Q: The site on 5-carboxymethyl-2-hydroxymuconate Delta-isomerase sets acidic side chains beside a hydrophobic stretch of loop, so a binder has to cover nonpolar surface while giving the nearby charges partners.

The target is: MPHIVIEHSEDLPILPQVLVEKVHQAVFDSGLFELSTIKTRAIAYQHYELGEGKDGFIHIGASIMAGRTIEQKQMLSEQLLSCLRTYCRRSYSLSVNIYDMDADIYRKC

The starting minibinder is: GIASFSPAELRRKVAEYAKSLYYRHRQRYLSGELTLEQLARRVERLVRIFSEGEGNAFLRERFAELVRAAQ

Structure prediction before any mutation:
Amino acid sequence: MPHIVIEHSEDLPILPQVLVEKVHQAVFDSGLFELSTIKTRAIAYQHYELGEGKDGFIHIGASIMAGRTIEQKQMLSEQLLSCLRTYCRRSYSLSVNIYDMDADIYRKC
Amino acid sequence: GIASFSPAELRRKVAEYAKSLYYRHRQRYLSGELTLEQLARRVERLVRIFSEGEGNAFLRERFAELVRAAQ
Repeated sequence: MPHIVIEHSEDLPILPQVLVEKVHQAVFDSGLFELSTIKTRAIAYQHYELGEGKDGFIHIGASIMAGRTIEQKQMLSEQLLSCLRTYCRRSYSLSVNIYDMDADIYRKC
Repeated sequence: GIASFSPAELRRKVAEYAKSLYYRHRQRYLSGELTLEQLARRVERLVRIFSEGEGNAFLRERFAELVRAAQ
């Protein structure tokens, strides 16, 4: 049951909804999840500070059910980063992190 | 899923989006949240972000206006 949160600077070179859909597809293309279980959303930041020479940022936090190997999580984070790089210039700070969710704690309805 | 956009449709939507970002920053200037210099810097960044097409042309013209107004 993956939750994908895209945090980004509000000035993006791509429509945010298009970015959400491309990231959603990239998560599905990883082969780790059924399409219907993926939940992807974005939030824009008006206020932020980055290193010199950066025009903006995109950071993906992917929360996935625990039990995947390190190699599977690395493949997912690399695939998502590759997805982001197709839409942004070198001047963007791009990053991805993967978080395990505990099945004994997680609840949904 | 979103319907696939043609390249031409996507270009039009990207240009509309670029203009909308300009107007958001302009409104912040008009409301007093940004100084004129801060607005100009944000628009300059938008010119770099939207590096081609109608959106870039629009933003370059807006930036030139702001530079003149800030002098």

How do we judge mutations to this binder?

A: Each trial is compared with the incumbent, the best design so far. Every structure and binding outcome here is computed, not measured.

Q: The first trial changes Y to M at position 17 and H to E at 25, both in helix 1. Y17 hydrogen-bonds to the target's E10 backbone and rests on L15 and P16, while H25 hydrogen-bonds to the target's D11. Would this be expected to raise or lower binding?

A: Lower it sharply, most likely. No reliable pose emerges, so any reason is inference, but a ring is lost and glutamate could repel D11.

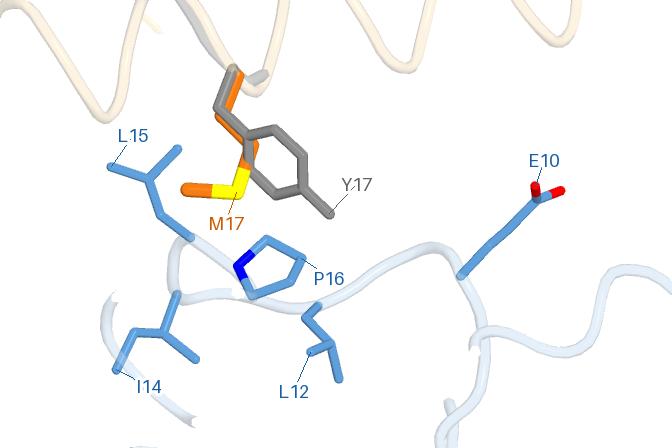
Y to M at position 17, overlaid on the earlier pose near target E10, L15 and P16, with the old side chain gray, the new orange and target residues blue. The close-ups each come from a single predicted structure, whose polar contacts are dashed; the description keeps to bonds found in a majority of the models.

Q: Next come L to E at position 21 and E to I at 33. L21 grazes the target's E10 and D11, and the binder's loop residue E33 hydrogen-bonds to target Q46. How does predicted binding shift?

A: Far downward, with no dependable pose. An acid beside two acids may be costly, and isoleucine's side chain cannot hydrogen-bond.

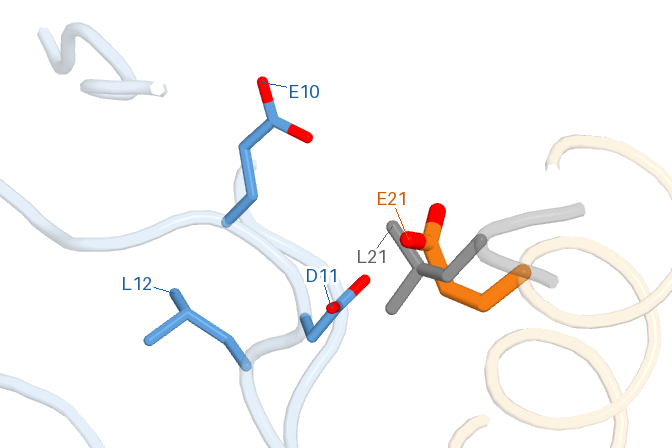
L to E at position 21, near target E10, D11 and L12.

Q: Take L to M at position 21 and L to Y at 46, where the helix 2 leucine lies against target D11. Is predicted binding weaker or stronger?

A: Weaker, and the placement is uncertain. Tyrosine might crowd D11, though either mutation could be responsible.

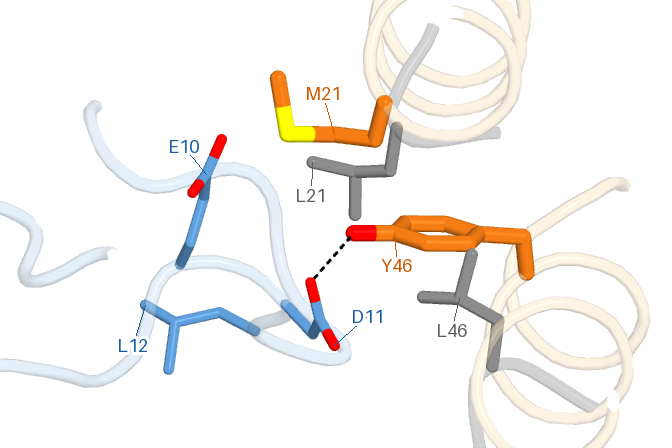
L to M at position 21 and L to Y at 46, near target E10, D11 and L12.

Q: Consider Y to L at position 17, R to K at 28 and R to N at 48. Besides Y17's contacts, this involves R28's salt bridge to target E10 and packing on Q46, and R48's salt bridge to target D55. Should binding rise or fall?

A: It is predicted to fall, with no settled pose. Lysine keeps the charge but has less reach, asparagine drops the charge, and leucine lacks a ring. Any of these could matter.

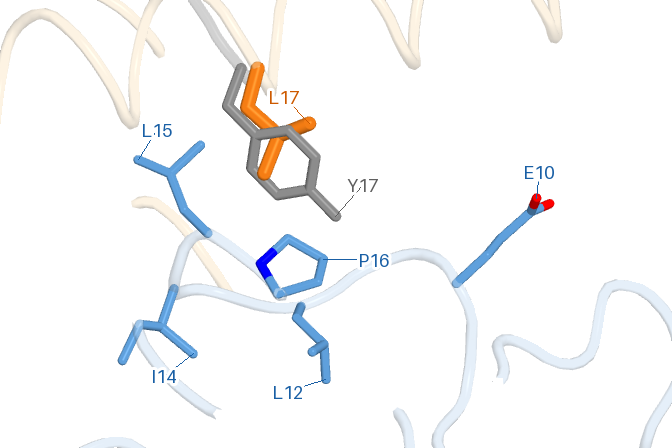
Y to L at position 17, overlaid on the earlier pose near target E10, L15 and P16.

Q: How does binding shift with Y to L at position 17 and L to F at 21, the residues over the target's E10 to P16 loop?

A: Steeply downward in the prediction, which cannot place the binder reliably. A ring at 21 may be no substitute for one at 17.

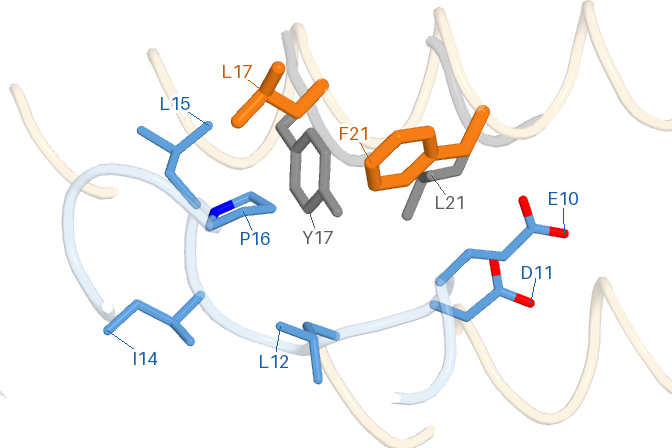
Y to L at position 17 and L to F at 21, overlaid on the earlier pose near target E10, D11, L15 and P16.

Q: Pair L to F at position 21, beside target E10 and D11, with R to H at 48, the partner of target D55. Weaker or stronger?

A: Much weaker, the prediction says, and the pose is unresolved. Phenylalanine may be too bulky, and mostly neutral histidine is a poor replacement in a salt bridge.

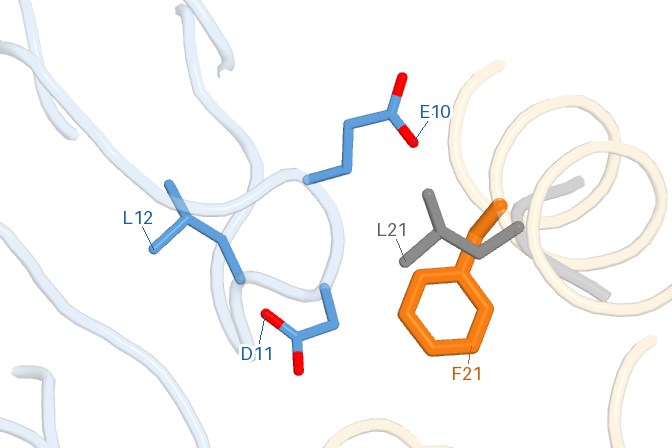
L to F at position 21, near target E10, D11 and L12.

Q: Would I to H at position 2 with R to L at 28 raise or lower binding? I2, in the binder's opening loop, touches target Q17, and R28 pairs with target E10.

A: Lower it, by the prediction. Without a trustworthy pose I can only suggest that losing the charge at 28, or nonpolar packing at 2, hurts.

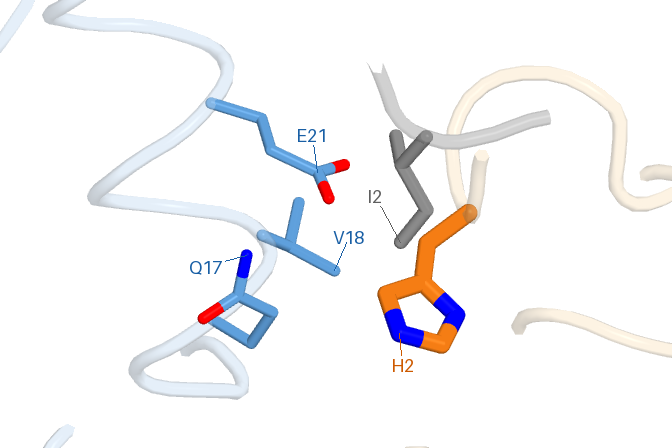
I to H at position 2, overlaid on the earlier pose near target Q17, V18 and E21.

Q: What shift follows E to R at position 33 and R to Y at 48, which contact target Q46 and D55 respectively?

A: A downward one in predicted binding, with no clear pose. Tyrosine cannot form the salt bridge, and a new arginine might repel the binder's own R28.

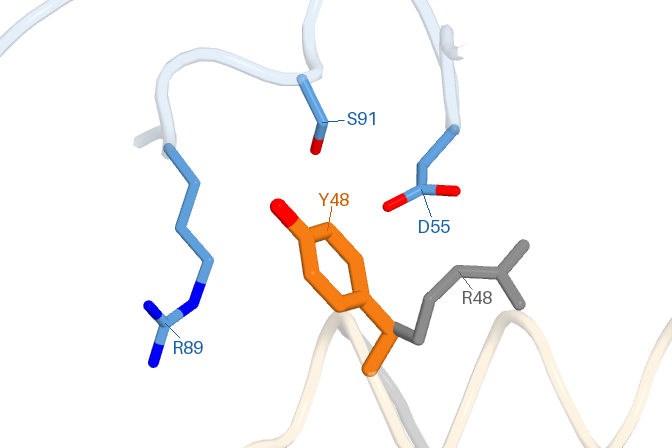
R to Y at position 48, overlaid on the earlier pose near target D55, R89 and S91.

Q: Now R to L at position 28 comes with R to N at 42. R28 meets target E10 and Q46, while R42, in helix 2, has no lasting target contact. Weaker or stronger?

A: Weaker, as modelled, and the placement is doubtful. Losing the E10 pairing is plausible as a cause, but asparagine could also unsettle the helix.

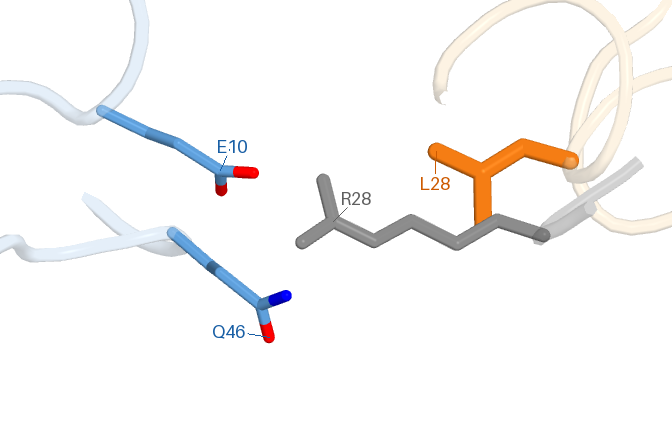
R to L at position 28, near target E10 and Q46.

Q: Take F to I at position 5, R to Q at 28 and R to K at 48. F5 makes no regular target contact, and the arginines pair with target E10 and D55. Does expected binding rise or fall?

A: It falls, with no convincing pose. Glutamine is neutral and lysine has less reach, so both pairings may suffer.

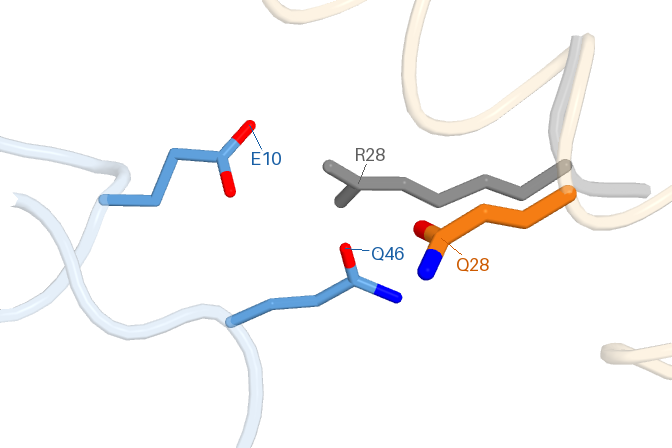
R to Q at position 28, near target E10 and Q46.

Q: How does binding shift with Y to E at position 17 and I to A at 49? Y17 covers target L15 and P16, and I49, in helix 2, nestles among target D11, P13, D55 and Y92.

A: Far downward, in a prediction with no firm pose. Both mutations probably strip away nonpolar packing.

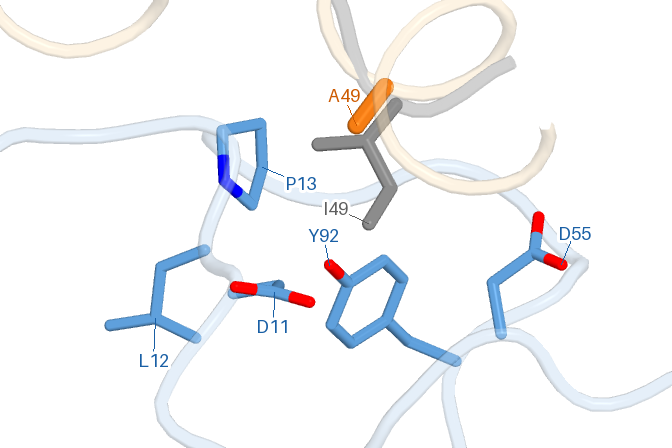
I to A at position 49, overlaid on the earlier pose near target D11, P13, D55 and Y92.

Q: Try K to R at position 13 and V to L at 14, in helix 1. K13 brushes target L15, and V14 has no consistent target contact. Weaker or stronger?

A: Stronger, the prediction says, so this becomes the incumbent. R13 lies against target L15, L14 reaches target I14, and the binder's A3 gains a backbone hydrogen bond to target E21. The larger side chains probably cover the hydrophobic loop better, though their shares cannot be separated.

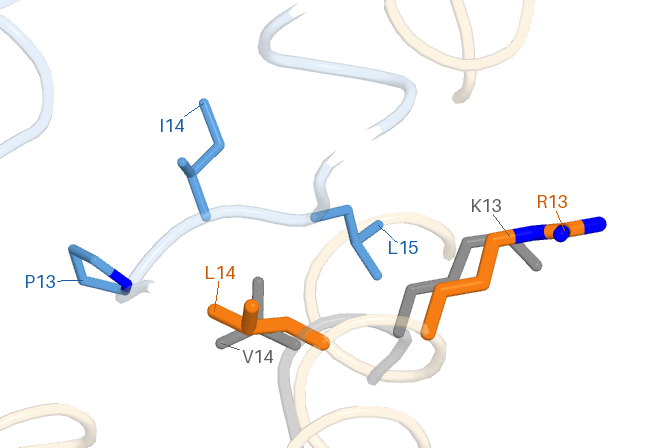
K to R at position 13 and V to L at 14, near target P13, I14 and L15.

Q: Would R to K at position 24 and H to K at 25 raise or lower binding? R24 skims target E10, and H25 hydrogen-bonds to target D11.

A: Raise it, as predicted, and both carry forward. K24 still only skims E10, while K25 forms salt bridges with E10 and D11. That charge pairing may help, but it is not tested alone.

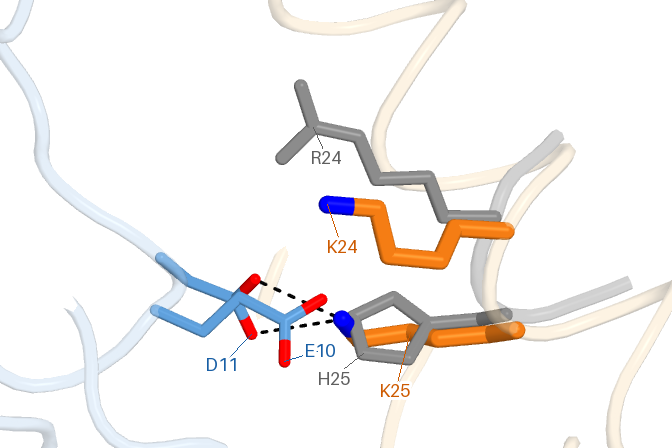
R to K at position 24 and H to K at 25, near target E10 and D11.

Q: What shift comes from Y to M at position 17 with E to S at 33? Y17 still contacts target E10, L15 and P16, and E33 bonds to target Q46.

A: A large predicted drop. M17 keeps only L15, and S33 loses its hold on the target. The binder's R28 also loses its bonds to E10 and Q46, while its L14 picks up L15 and its L21 trades D11 for E10. Methionine may cover the loop less well than a ring.

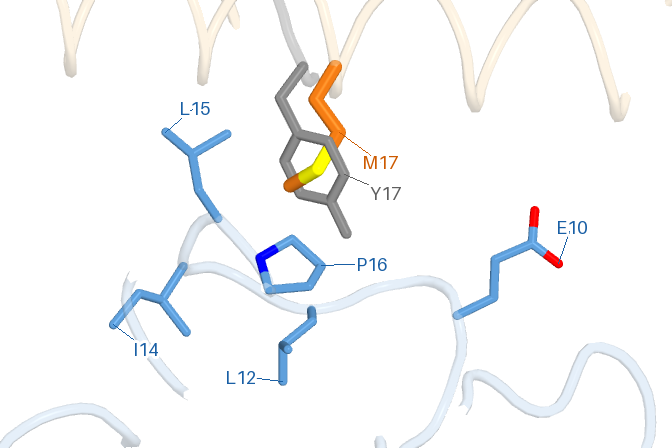
Y to M at position 17, near target E10, L15 and P16.

Q: Take A to P at position 3 and Y to A at 17, over target L15 and P16. A3 touches target V18 and E21, with a backbone hydrogen bond to the latter. Weaker or stronger?

A: Far weaker in the prediction. P3 hardly reaches E21, A17 hardly reaches L15, and the binder's I2 loses target Q17, V18 and E21. Proline has no backbone NH to donate, and alanine probably leaves a gap.

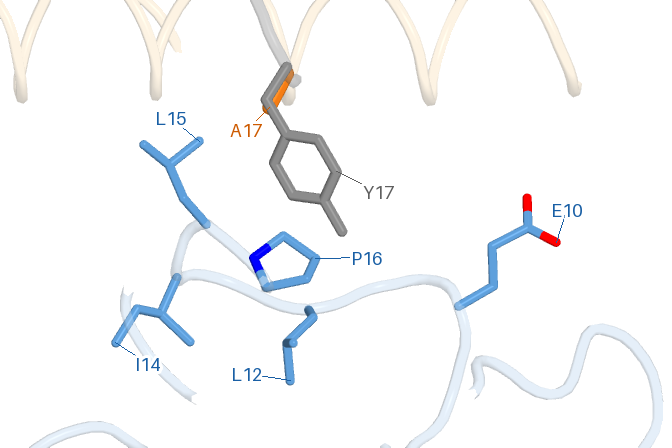
Y to A at position 17, near target E10, L15 and P16.

Q: Would Y to F at position 17 alone raise or lower binding? It removes the hydroxyl from the residue that bonds to target E10 and covers L15 and P16.

A: Raise it, according to the prediction, giving a new incumbent. F17 keeps L15 and P16 without the hydrogen bond, which suggests the ring is what counts. The binder's L21 loses D11, and R28 loses its bonds to E10 and Q46, so the contacts do not explain the gain itself.

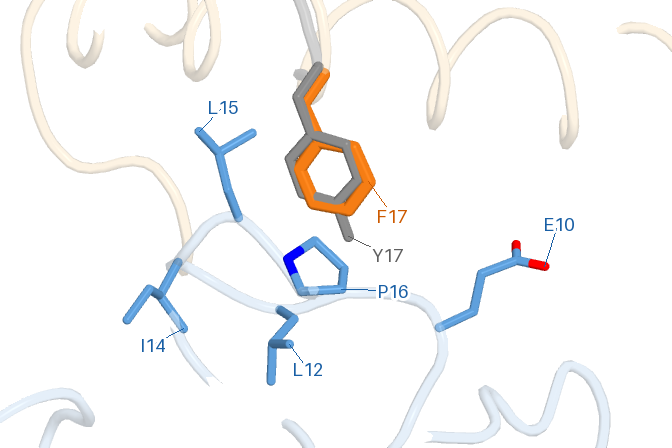
Y to F at position 17, near target E10, L15 and P16.

Q: How does binding shift with L to K at position 10, R to H at 28 and S to N at 51? L10 grazes target L15 and V18, R28 now just rests on target Q46, and S51 grazes target R89.

A: Predicted binding shifts downward. K10, H28 and N51 only brush L15, Q46 and R89 respectively, and the E10 salt bridge passes from the binder's K25 to K24. Thinner packing on Q46, or a charge beside nonpolar L15, could be the cost.

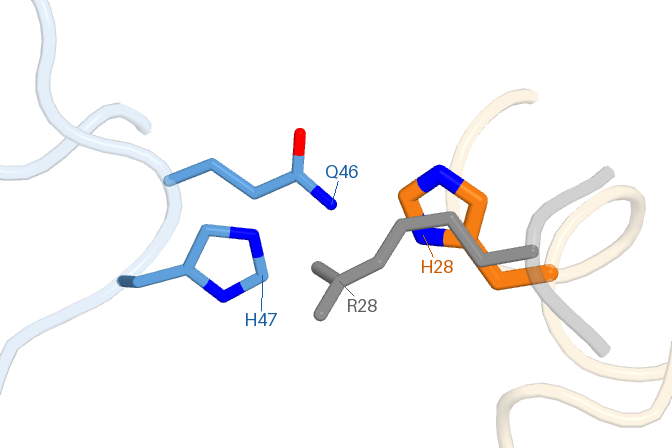
R to H at position 28, near target Q46 and H47.

Q: Consider K to H at position 25, S to D at 51 and A to E at 57. K25 pairs with target E10 and D11, loop residue S51 grazes target R89, and A57, in helix 3, has no stable target contact. Weaker or stronger?

A: Stronger, as modelled, and all three are kept. H25 packs against and hydrogen-bonds to D11, the binder's R28 regains its E10 salt bridge, and its E33 bonds to Q46. D51 and E57 make no lasting target contact. Histidine may leave E10 free for R28, but lysine also appears in an improved design, so neither is shown to be superior.

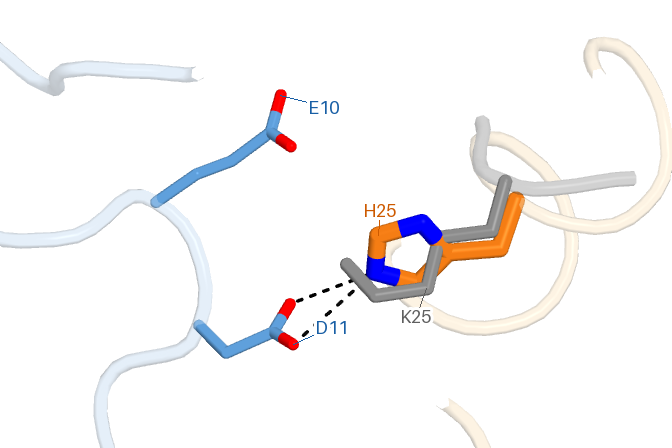
K to H at position 25, near target E10 and D11.

Q: Which design is best overall?

A: That last incumbent, which is predicted to bind far better than the start and has a confidently modelled interface. It carries R13, L14, F17, K24, D51 and E57, with the original H25 restored.

Its sequence is: GIASFSPAELRRRLAEFAKSLYYKHRQRYLSGELTLEQLARRVERLVRIFDEGEGNEFLRERFAELVRAAQ

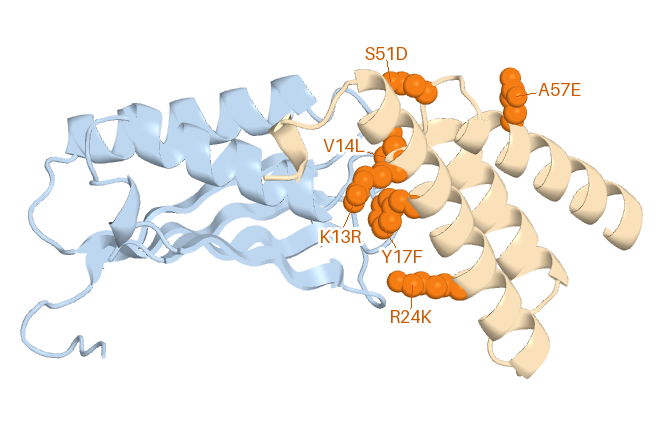
The final complex, with the target pale blue, the binder pale orange and side chains that differ from the start as orange spheres.

Q: What does this target want from a binder?

A: The predictions favor broad packing on the target's L12 to P16 loop, supplied by the binder's R13, L14, F17, I49 and F50. Position 17 appears to want an aromatic ring, and phenylalanine over tyrosine is the only preference tested alone. The binder's I2 and A3 add packing on the adjoining target helix and backbone bonds to its E21.

For the target's acids, the predictions favor arginines at binder positions 28, 45 and 48, facing E10, D11 and D55, with histidine or lysine at 25. Leucines at 21 and 46 lie against E10 and D11, and the binder's E33 bonds to target Q46.

They disfavor acids at 21 or 25, nonaromatic residues at 17, extra bulk at 21 or 46, alanine at 49, proline at 3, and replacing R28, E33 or R48. Each of those warnings comes from combined mutations, so it is tentative for any single position.